Side-chain substitutions in a nanobody designed against an archaeal protein

The target is the ribosomal subunit interface protein from Staphylothermus.

Target sequence: MRKTRIKTLNLNLEEIKLEDLANIIEYVEEHVREYLEQVLPPKSEYDIIVKITHEGDKITLFLDIGVKAGYIDIMNYNKILGDAINEARRIFERELRKYKQVEKVSTQ

Starting nanobody, numbered sequentially rather than by an antibody scheme: QVQLQESGGGLVQPGGSLRLSCAASGSVDSIFYTGWYRQPPGKQREWVATIFDAGATNYADSVKGRFAISRDNAKNTVYLQMNDLKPEDTAVYYCNAKEPRAESWGQGTQVTVSS

Folding the sequences together gives this model.
Amino acid sequence: MRKTRIKTLNLNLEEIKLEDLANIIEYVEEHVREYLEQVLPPKSEYDIIVKITHEGDKITLFLDIGVKAGYIDIMNYNKILGDAINEARRIFERELRKYKQVEKVSTQ
Amino acid sequence: QVQLQESGGGLVQPGGSLRLSCAASGSVDSIFYTGWYRQPPGKQREWVATIFDAGATNYADSVKGRFAISRDNAKNTVYLQMNDLKPEDTAVYYCNAKEPRAESWGQGTQVTVSS
């Protein structure tokens, strides 16, 4: 079972550096890992891919989560993956809002 | 650093209900999840329920359908509604909160279900 989500935010951030993005990546990954450890059976196999890019006023989160599931539990795992992605998105957005946005030159 | 304070424990008859509260203070915006654990007499501490930042919940099999965890963000308080209580639910109940680099625990509140 695998779910991929791409979330793009249009935020022109004044004070964010590459090391800040790396810390946010680790923070998001840690939150997703903690969630999966709580909700998945013991010794479950999973992988988490988190990528954040910053290009101009666009901040993009790429999140891809894979869980090796038993065939009888497919619907339960689909819900778990959806909830994990929603948890990650919320943390991503919260962490980014801690950085000051650059005032825009035009309002049109 | 988060500080946690439980309340709402007490003595109740089998089949009764209680609501536990866990009030959080300090650096509450950094919490990944808040959970409830319990320690029955003479036994090890065991996990009961967890609520995550975006609202996902998870429960131990022994309490599914009887207990409900919820959160009031305005009060920075997490609740455990315990229904259809049984003698085996007798324990000290602890609240915990997980942050990126820290874990905080309350002092516990006693729940006694008399048989």

All structures here are computed, as is every judgment that a change strengthens, weakens or preserves binding; nothing is measured.

The first round makes K98F in the nanobody's CDR3, and predicted binding is weaker. The lysine only grazes the target's E30 and E34, and the phenylalanine variant cannot be placed reliably on the target. A positive side chain may suit these acidic neighbors better than an aromatic ring does. The starting design remains the current lead.

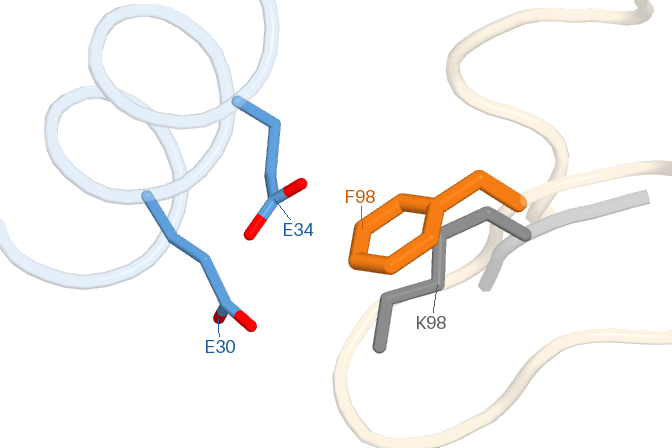
K98F beside target E30 and E34, with the old side chain in gray, the new one in orange and target residues in blue. In every panel, a dashed line is a polar contact in that particular model; the text counts only contacts that most of the models share.

Round 2 tries P100K, also in CDR3, and the computed change in binding is negligible. Proline rests against target Y27. Lysine keeps that contact and reaches target E26, forming a salt bridge, but the nanobody's D53 loses its bridge to target R90. The gain and loss may offset each other, and the substitution is not kept.

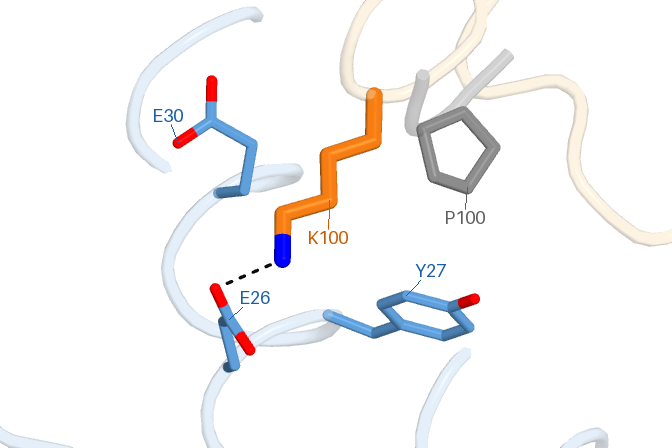
P100K with target E26, Y27 and E30.

For F52H in CDR2, the predicted verdict in round 3 is reduced binding. The phenylalanine lies against target Y35, Q38 and E87, whereas the histidine variant yields no dependable model of the complex. The smaller, more polar ring probably fills this space less well, and F52 stays.

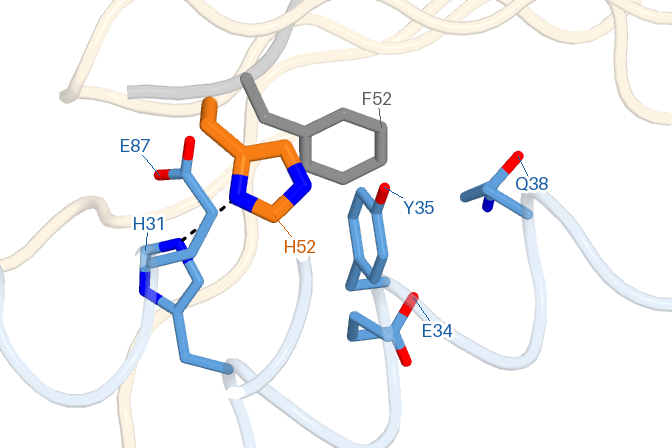
F52H among target H31, E34, Y35, Q38 and E87.

Round 4 combines Y33H in CDR1 with P100Y, for a predicted gain in affinity. Position 33 moves from faint contact with target E34 and Q38 to faint contact with E34 alone. Where proline met only target Y27, tyrosine spreads across E26, Y27 and E30 and hydrogen-bonds to E26. The nanobody's D53 also gains contact with target I91. The broader coverage at position 100 is a plausible cause, although the two substitutions are not separated. This variant becomes the current lead.

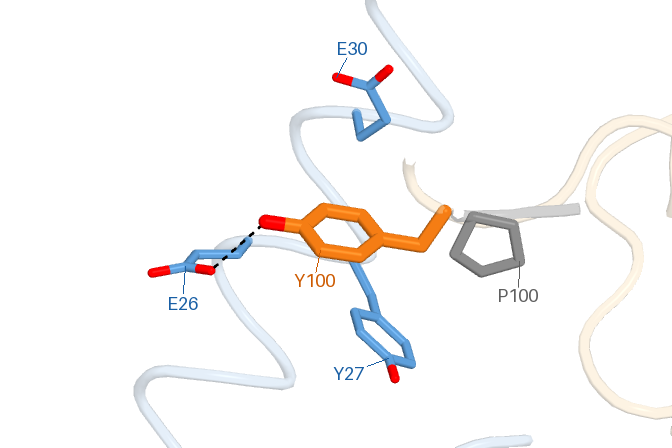
P100Y with target E26, Y27 and E30.

After S30Y in CDR1, with D53G and N58T in CDR2, binding in round 5 is expected to be much weaker. In the lead, S30 just brushes target R94, while N58 hydrogen-bonds to the backbone of target Q38 and leans on V39. D53 forms salt bridges with target R90 and R94, makes backbone hydrogen bonds to E87 and R90, and touches I91. The variant has no trustworthy placement. Removing a well-connected side chain at position 53 could be costly, but any of the three changes may be responsible, and all are discarded.

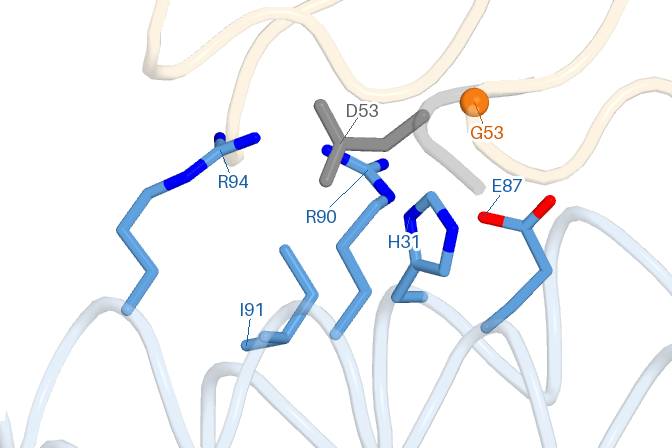
D53G near target H31, E87, R90, I91 and R94.

Round 6 makes Y100I, and the computed change is a large decrease in binding. No credible complex emerges. Isoleucine cannot supply the tyrosine's hydrogen bond to target E26, and its branch close to the backbone may fit poorly against target Y27 and E30. The lead keeps Y100.

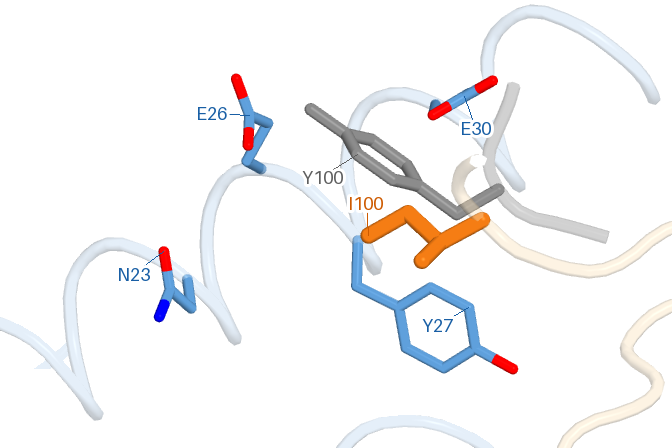
Y100I beside target N23, E26, Y27 and E30.

The modelled verdict on F52M, in round 7, is greatly reduced binding, again without a reliable structure. Methionine is hydrophobic but flexible, and lacks the flat face that phenylalanine presents among target Y35, Q38 and E87. Taken with the histidine result, this suggests that shape matters here as well as hydrophobicity. The lead is unchanged.

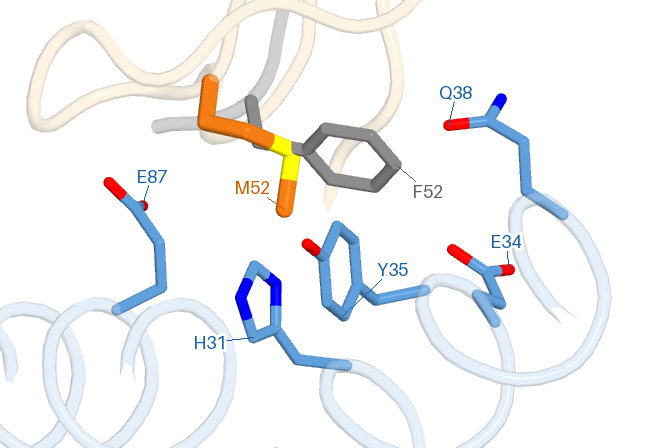
F52M among target H31, E34, Y35, Q38 and E87.

Round 8 pairs H33G with Y100F and gives a large predicted loss of affinity. The variant's position on the target is unresolved. Phenylalanine retains the ring at position 100 but lacks the hydroxyl available for bonding to target E26. Glycine removes a side chain that only skims target E34, yet it may also loosen CDR1. The effects cannot be told apart, and neither substitution is retained.

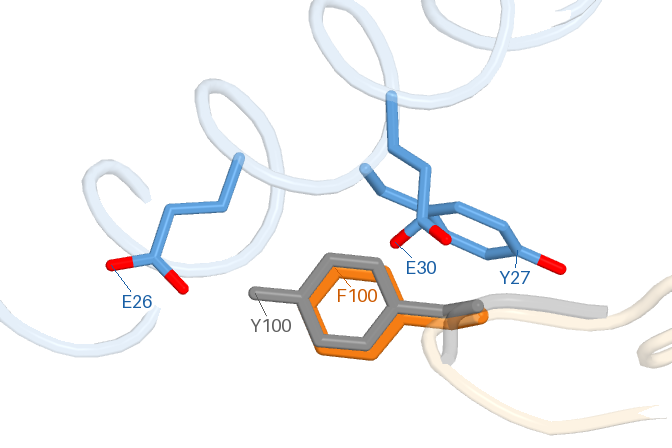
Y100F with target E26, Y27 and E30.

With I31L and F32L in CDR1, predicted binding in round 9 is weaker. Position 31 keeps its backbone hydrogen bond to target R94. F32 lies against target Y27, E30, H31 and I91, whereas leucine reaches only Y27 and H31. The nanobody's H33 settles against target E34. Thinner packing at position 32 may explain the decline in this setting, though I31L could contribute. The pair is dropped.

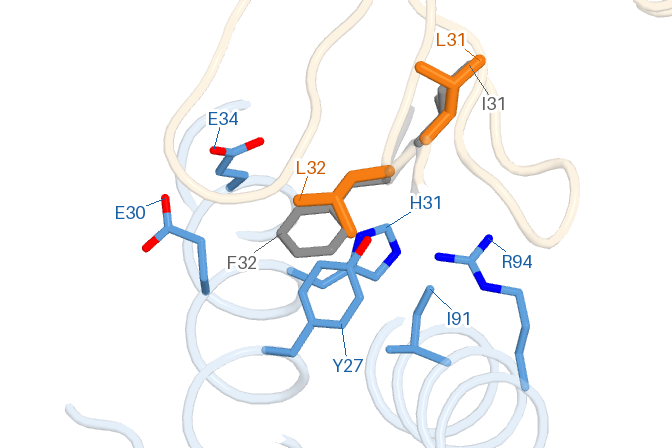
F32L and I31L near target Y27, E30, H31, E34, I91 and R94.

Round 10 tests A54S in CDR2, and computed binding decreases. Alanine contacts target E87 and R90 and offers E87 a backbone hydrogen bond. Serine still touches R90 and hydrogen-bonds to E87, but the backbone bond and the packing against E87 disappear. So do the backbone bonds from nanobody G55 to target E87 and from nanobody I31 to target R94. Even an added hydroxyl seems enough to unsettle this closely fitted turn, and A54 stays.

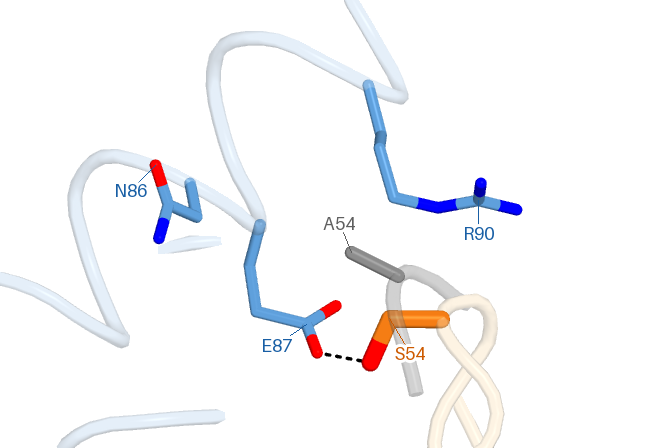
A54S beside target N86, E87 and R90.

In round 11, the predicted verdict on S30E is improved binding. Serine scarcely reaches target R94, but the longer, negative glutamate forms a salt bridge with the target's K98. The nanobody's A56 also comes to rest against target E87. The new attraction appears to outweigh any repulsion from target E95 nearby, and the variant becomes the current lead.

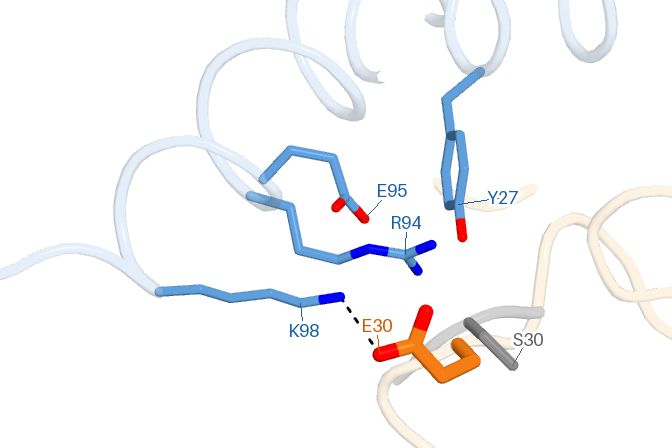
S30E with target Y27, R94, E95 and K98.

Round 12 combines F52I and Y100W, with a large loss of predicted affinity and no convincing placement. Isoleucine removes the ring lying among target H31, Y35, Q38 and E87, while tryptophan puts a bulkier ring where tyrosine bonds to target E26. The result agrees with the earlier replacements of F52, but it does not test tryptophan on its own. Both are set aside.

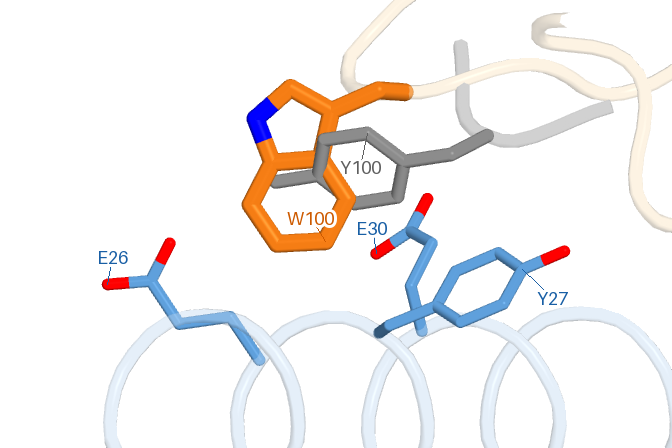
Y100W with target E26, Y27 and E30.

After Y100L alone, in round 13, modelled binding is much weaker. Leucine keeps contact with target Y27 but loses target E26 and E30, including the hydrogen bond. Elsewhere, the nanobody's K98 leaves target E34, and its R71 no longer sits near the like-charged target R90. These scattered changes suggest that the whole nanobody shifts, so that in this lead leucine does not hold the position that tyrosine does. Y100 stays.

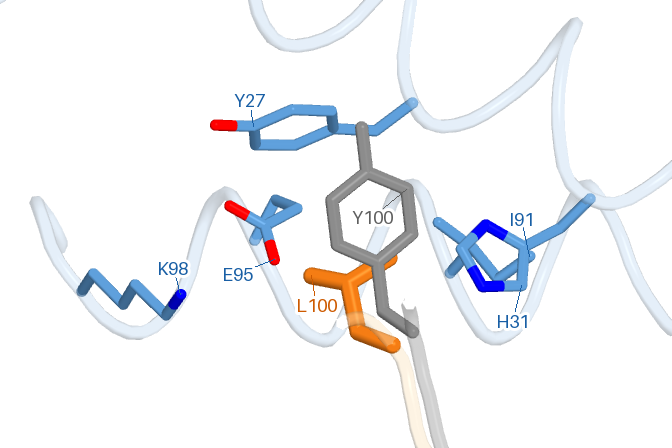
Y100L, with the old nanobody laid onto the new pose, near target Y27, H31, I91, E95 and K98.

Round 14 introduces I31Y, G55I and Y100T, and the computed change is a steep decrease in binding. In the lead, the backbones of I31 and G55 hydrogen-bond to target R94 and E87 respectively, and Y100 covers target E26, Y27 and E30. The variant cannot be modelled on the target with confidence. A branched residue may strain the CDR2 turn, and threonine has little of tyrosine's reach, but the cause is not isolated. None is carried forward.

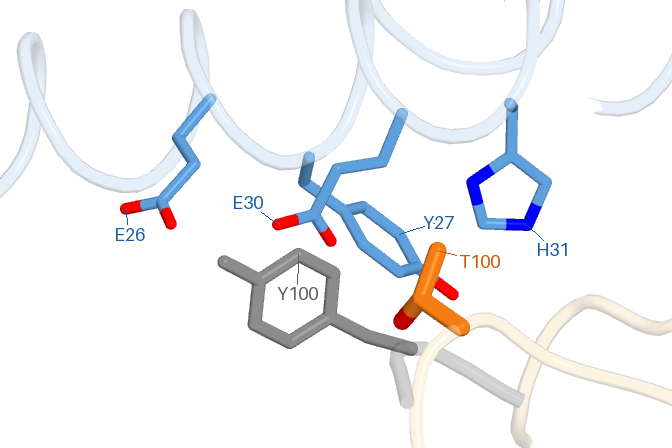
Y100T beside target E26, Y27, E30 and H31.

The predicted verdict on F32L, D53L and A56S together, in round 15, is improved binding. L32 keeps target H31 and I91 while giving up target Y27 and E30. L53 exchanges the aspartate's salt bridges for packing against target R90 and R94, retaining contact with I91 and the backbone bond to E87. S56 stays against target Y35 and hydrogen-bonds to E87, but loses alanine's backbone bond to E87 and its packing against D83 and E87. The nanobody's G55 also loses its bond to E87.

Arginine has a hydrocarbon stem beneath its charged tip, so target R90 and R94 can form a nonpolar surface with I91 that plausibly suits leucine. No single substitution can take the credit, however, and F32L was also part of the pair dropped in round 9. All three enter the current lead.

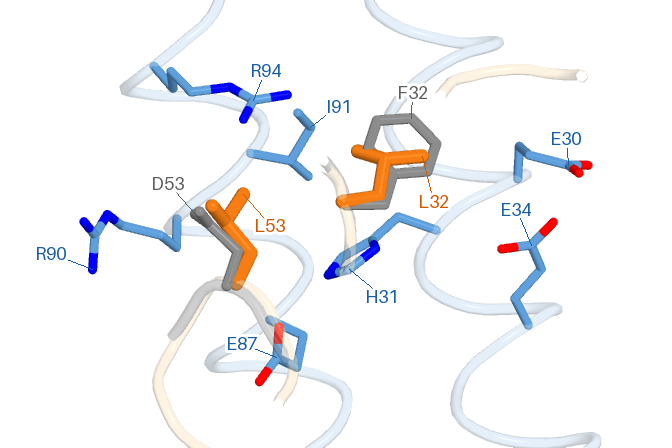
D53L and F32L with target E30, H31, E34, E87, R90, I91 and R94.

Round 16 pairs T50S in CDR2 with Y100L and yields a predicted affinity gain. Serine preserves threonine's hydrogen bond to target Q38 with less packing. Leucine lacks tyrosine's hydrogen bond, but this time lies against target E26, Y27 and E30. The nanobody's E30 gains a hydrogen bond to target Y27, its F52 reaches target E34, and its G55 bonds to target E87 again. The contrast with round 13 suggests that leucine's fit depends on how the rest of the nanobody sits, which T50S or the round 15 changes may have altered. This variant becomes the current lead.

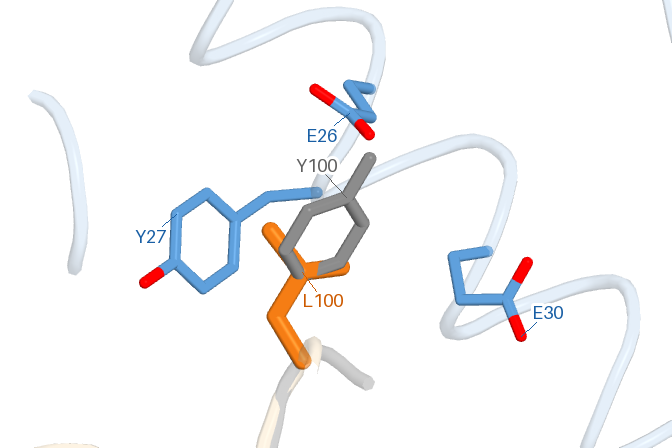
Y100L with target E26, Y27 and E30.

Following E30W, I31S and N58F in round 17, binding is expected to be much weaker. W30 makes a backbone hydrogen bond to target R94 but gives up the glutamate's links to target Y27 and K98. S31 loses the backbone bond that I31 made to R94. F58 lies against target Y35, Q38 and V39, at the cost of asparagine's bond to the Q38 backbone. The nanobody's S50 also loses its bond to target Q38, and its F52 leaves target H31 and E87. The added aromatic surface apparently fails to repay these losses, and the lead stands.

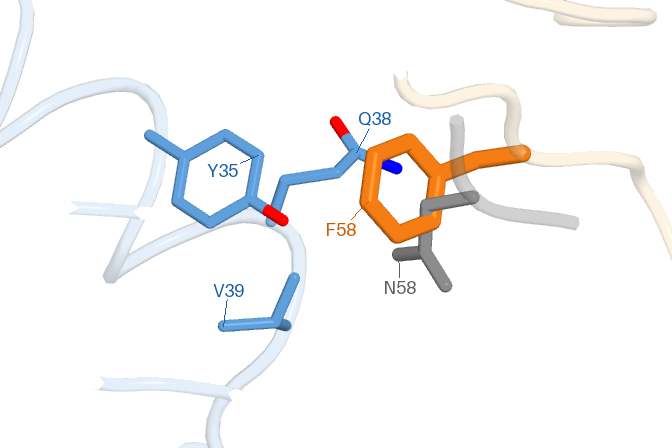
N58F beside target Y35, Q38 and V39.

Round 18 makes L53F, and computed binding increases. Phenylalanine keeps the same partners as leucine, with a backbone hydrogen bond to target E87 and packing against R90, I91 and R94, so the contacts alone do not explain the gain. A broad ring may cover I91 more fully and interact favorably with the arginines' positive charges. The substitution is kept.

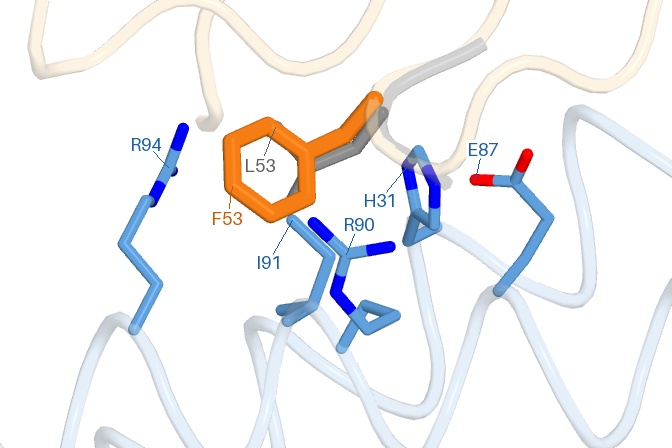
L53F with target H31, E87, R90, I91 and R94.

This variant is the best design overall. It carries S30E, F32L, Y33H, T50S, D53F, A56S and P100L, has a confidently modelled interface, and is predicted to bind far better than the starting nanobody.

Final sequence: QVQLQESGGGLVQPGGSLRLSCAASGSVDEILHTGWYRQPPGKQREWVASIFFAGSTNYADSVKGRFAISRDNAKNTVYLQMNDLKPEDTAVYYCNAKELRAESWGQGTQVTVSS

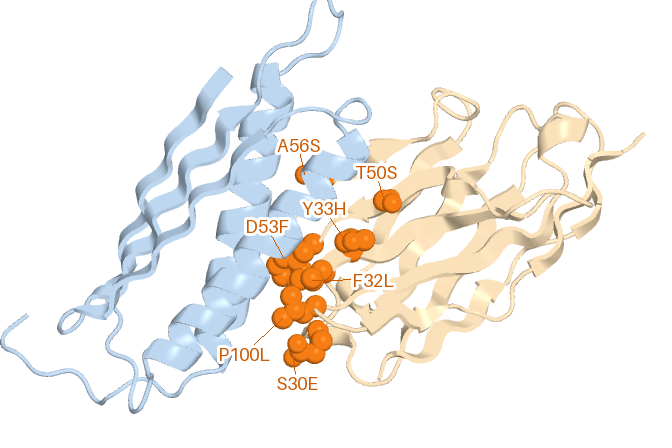
The whole final complex, with the target in pale blue, the nanobody in pale orange and the side chains that differ from the start as orange spheres.

On this helical target surface, the predictions favor a binder centered on CDR2. They favor phenylalanine at nanobody position 52, among target H31, E34, Y35, Q38 and E87, and a large hydrophobic side chain at 53, preferably phenylalanine among those tried, against target R90, I91 and R94. Small residues follow, with A54, G55 and S56 keeping the turn's backbone bonded to target E87. A small hydroxyl side chain at 50 and asparagine at 58 provide hydrogen bonds to target Q38.

In CDR1, the favored arrangement places glutamate at 30 opposite target K98, the backbones of 29 and 31 against target R94, a hydrophobic residue at 32 beside target H31 and I91, and histidine at 33 toward target E34. In CDR3, the positive K98 and R101 pair with target E34 and E26. Position 100 does best when it covers target E26, Y27 and E30, as tyrosine does, and as leucine does only with suitable changes elsewhere.

The predictions argue against replacing the nanobody's F52, enlarging its A54, exchanging its K98 for phenylalanine, or putting isoleucine at 100. They also caution against assuming that an extra salt bridge always helps, or that a substitution behaves the same way in a different lead.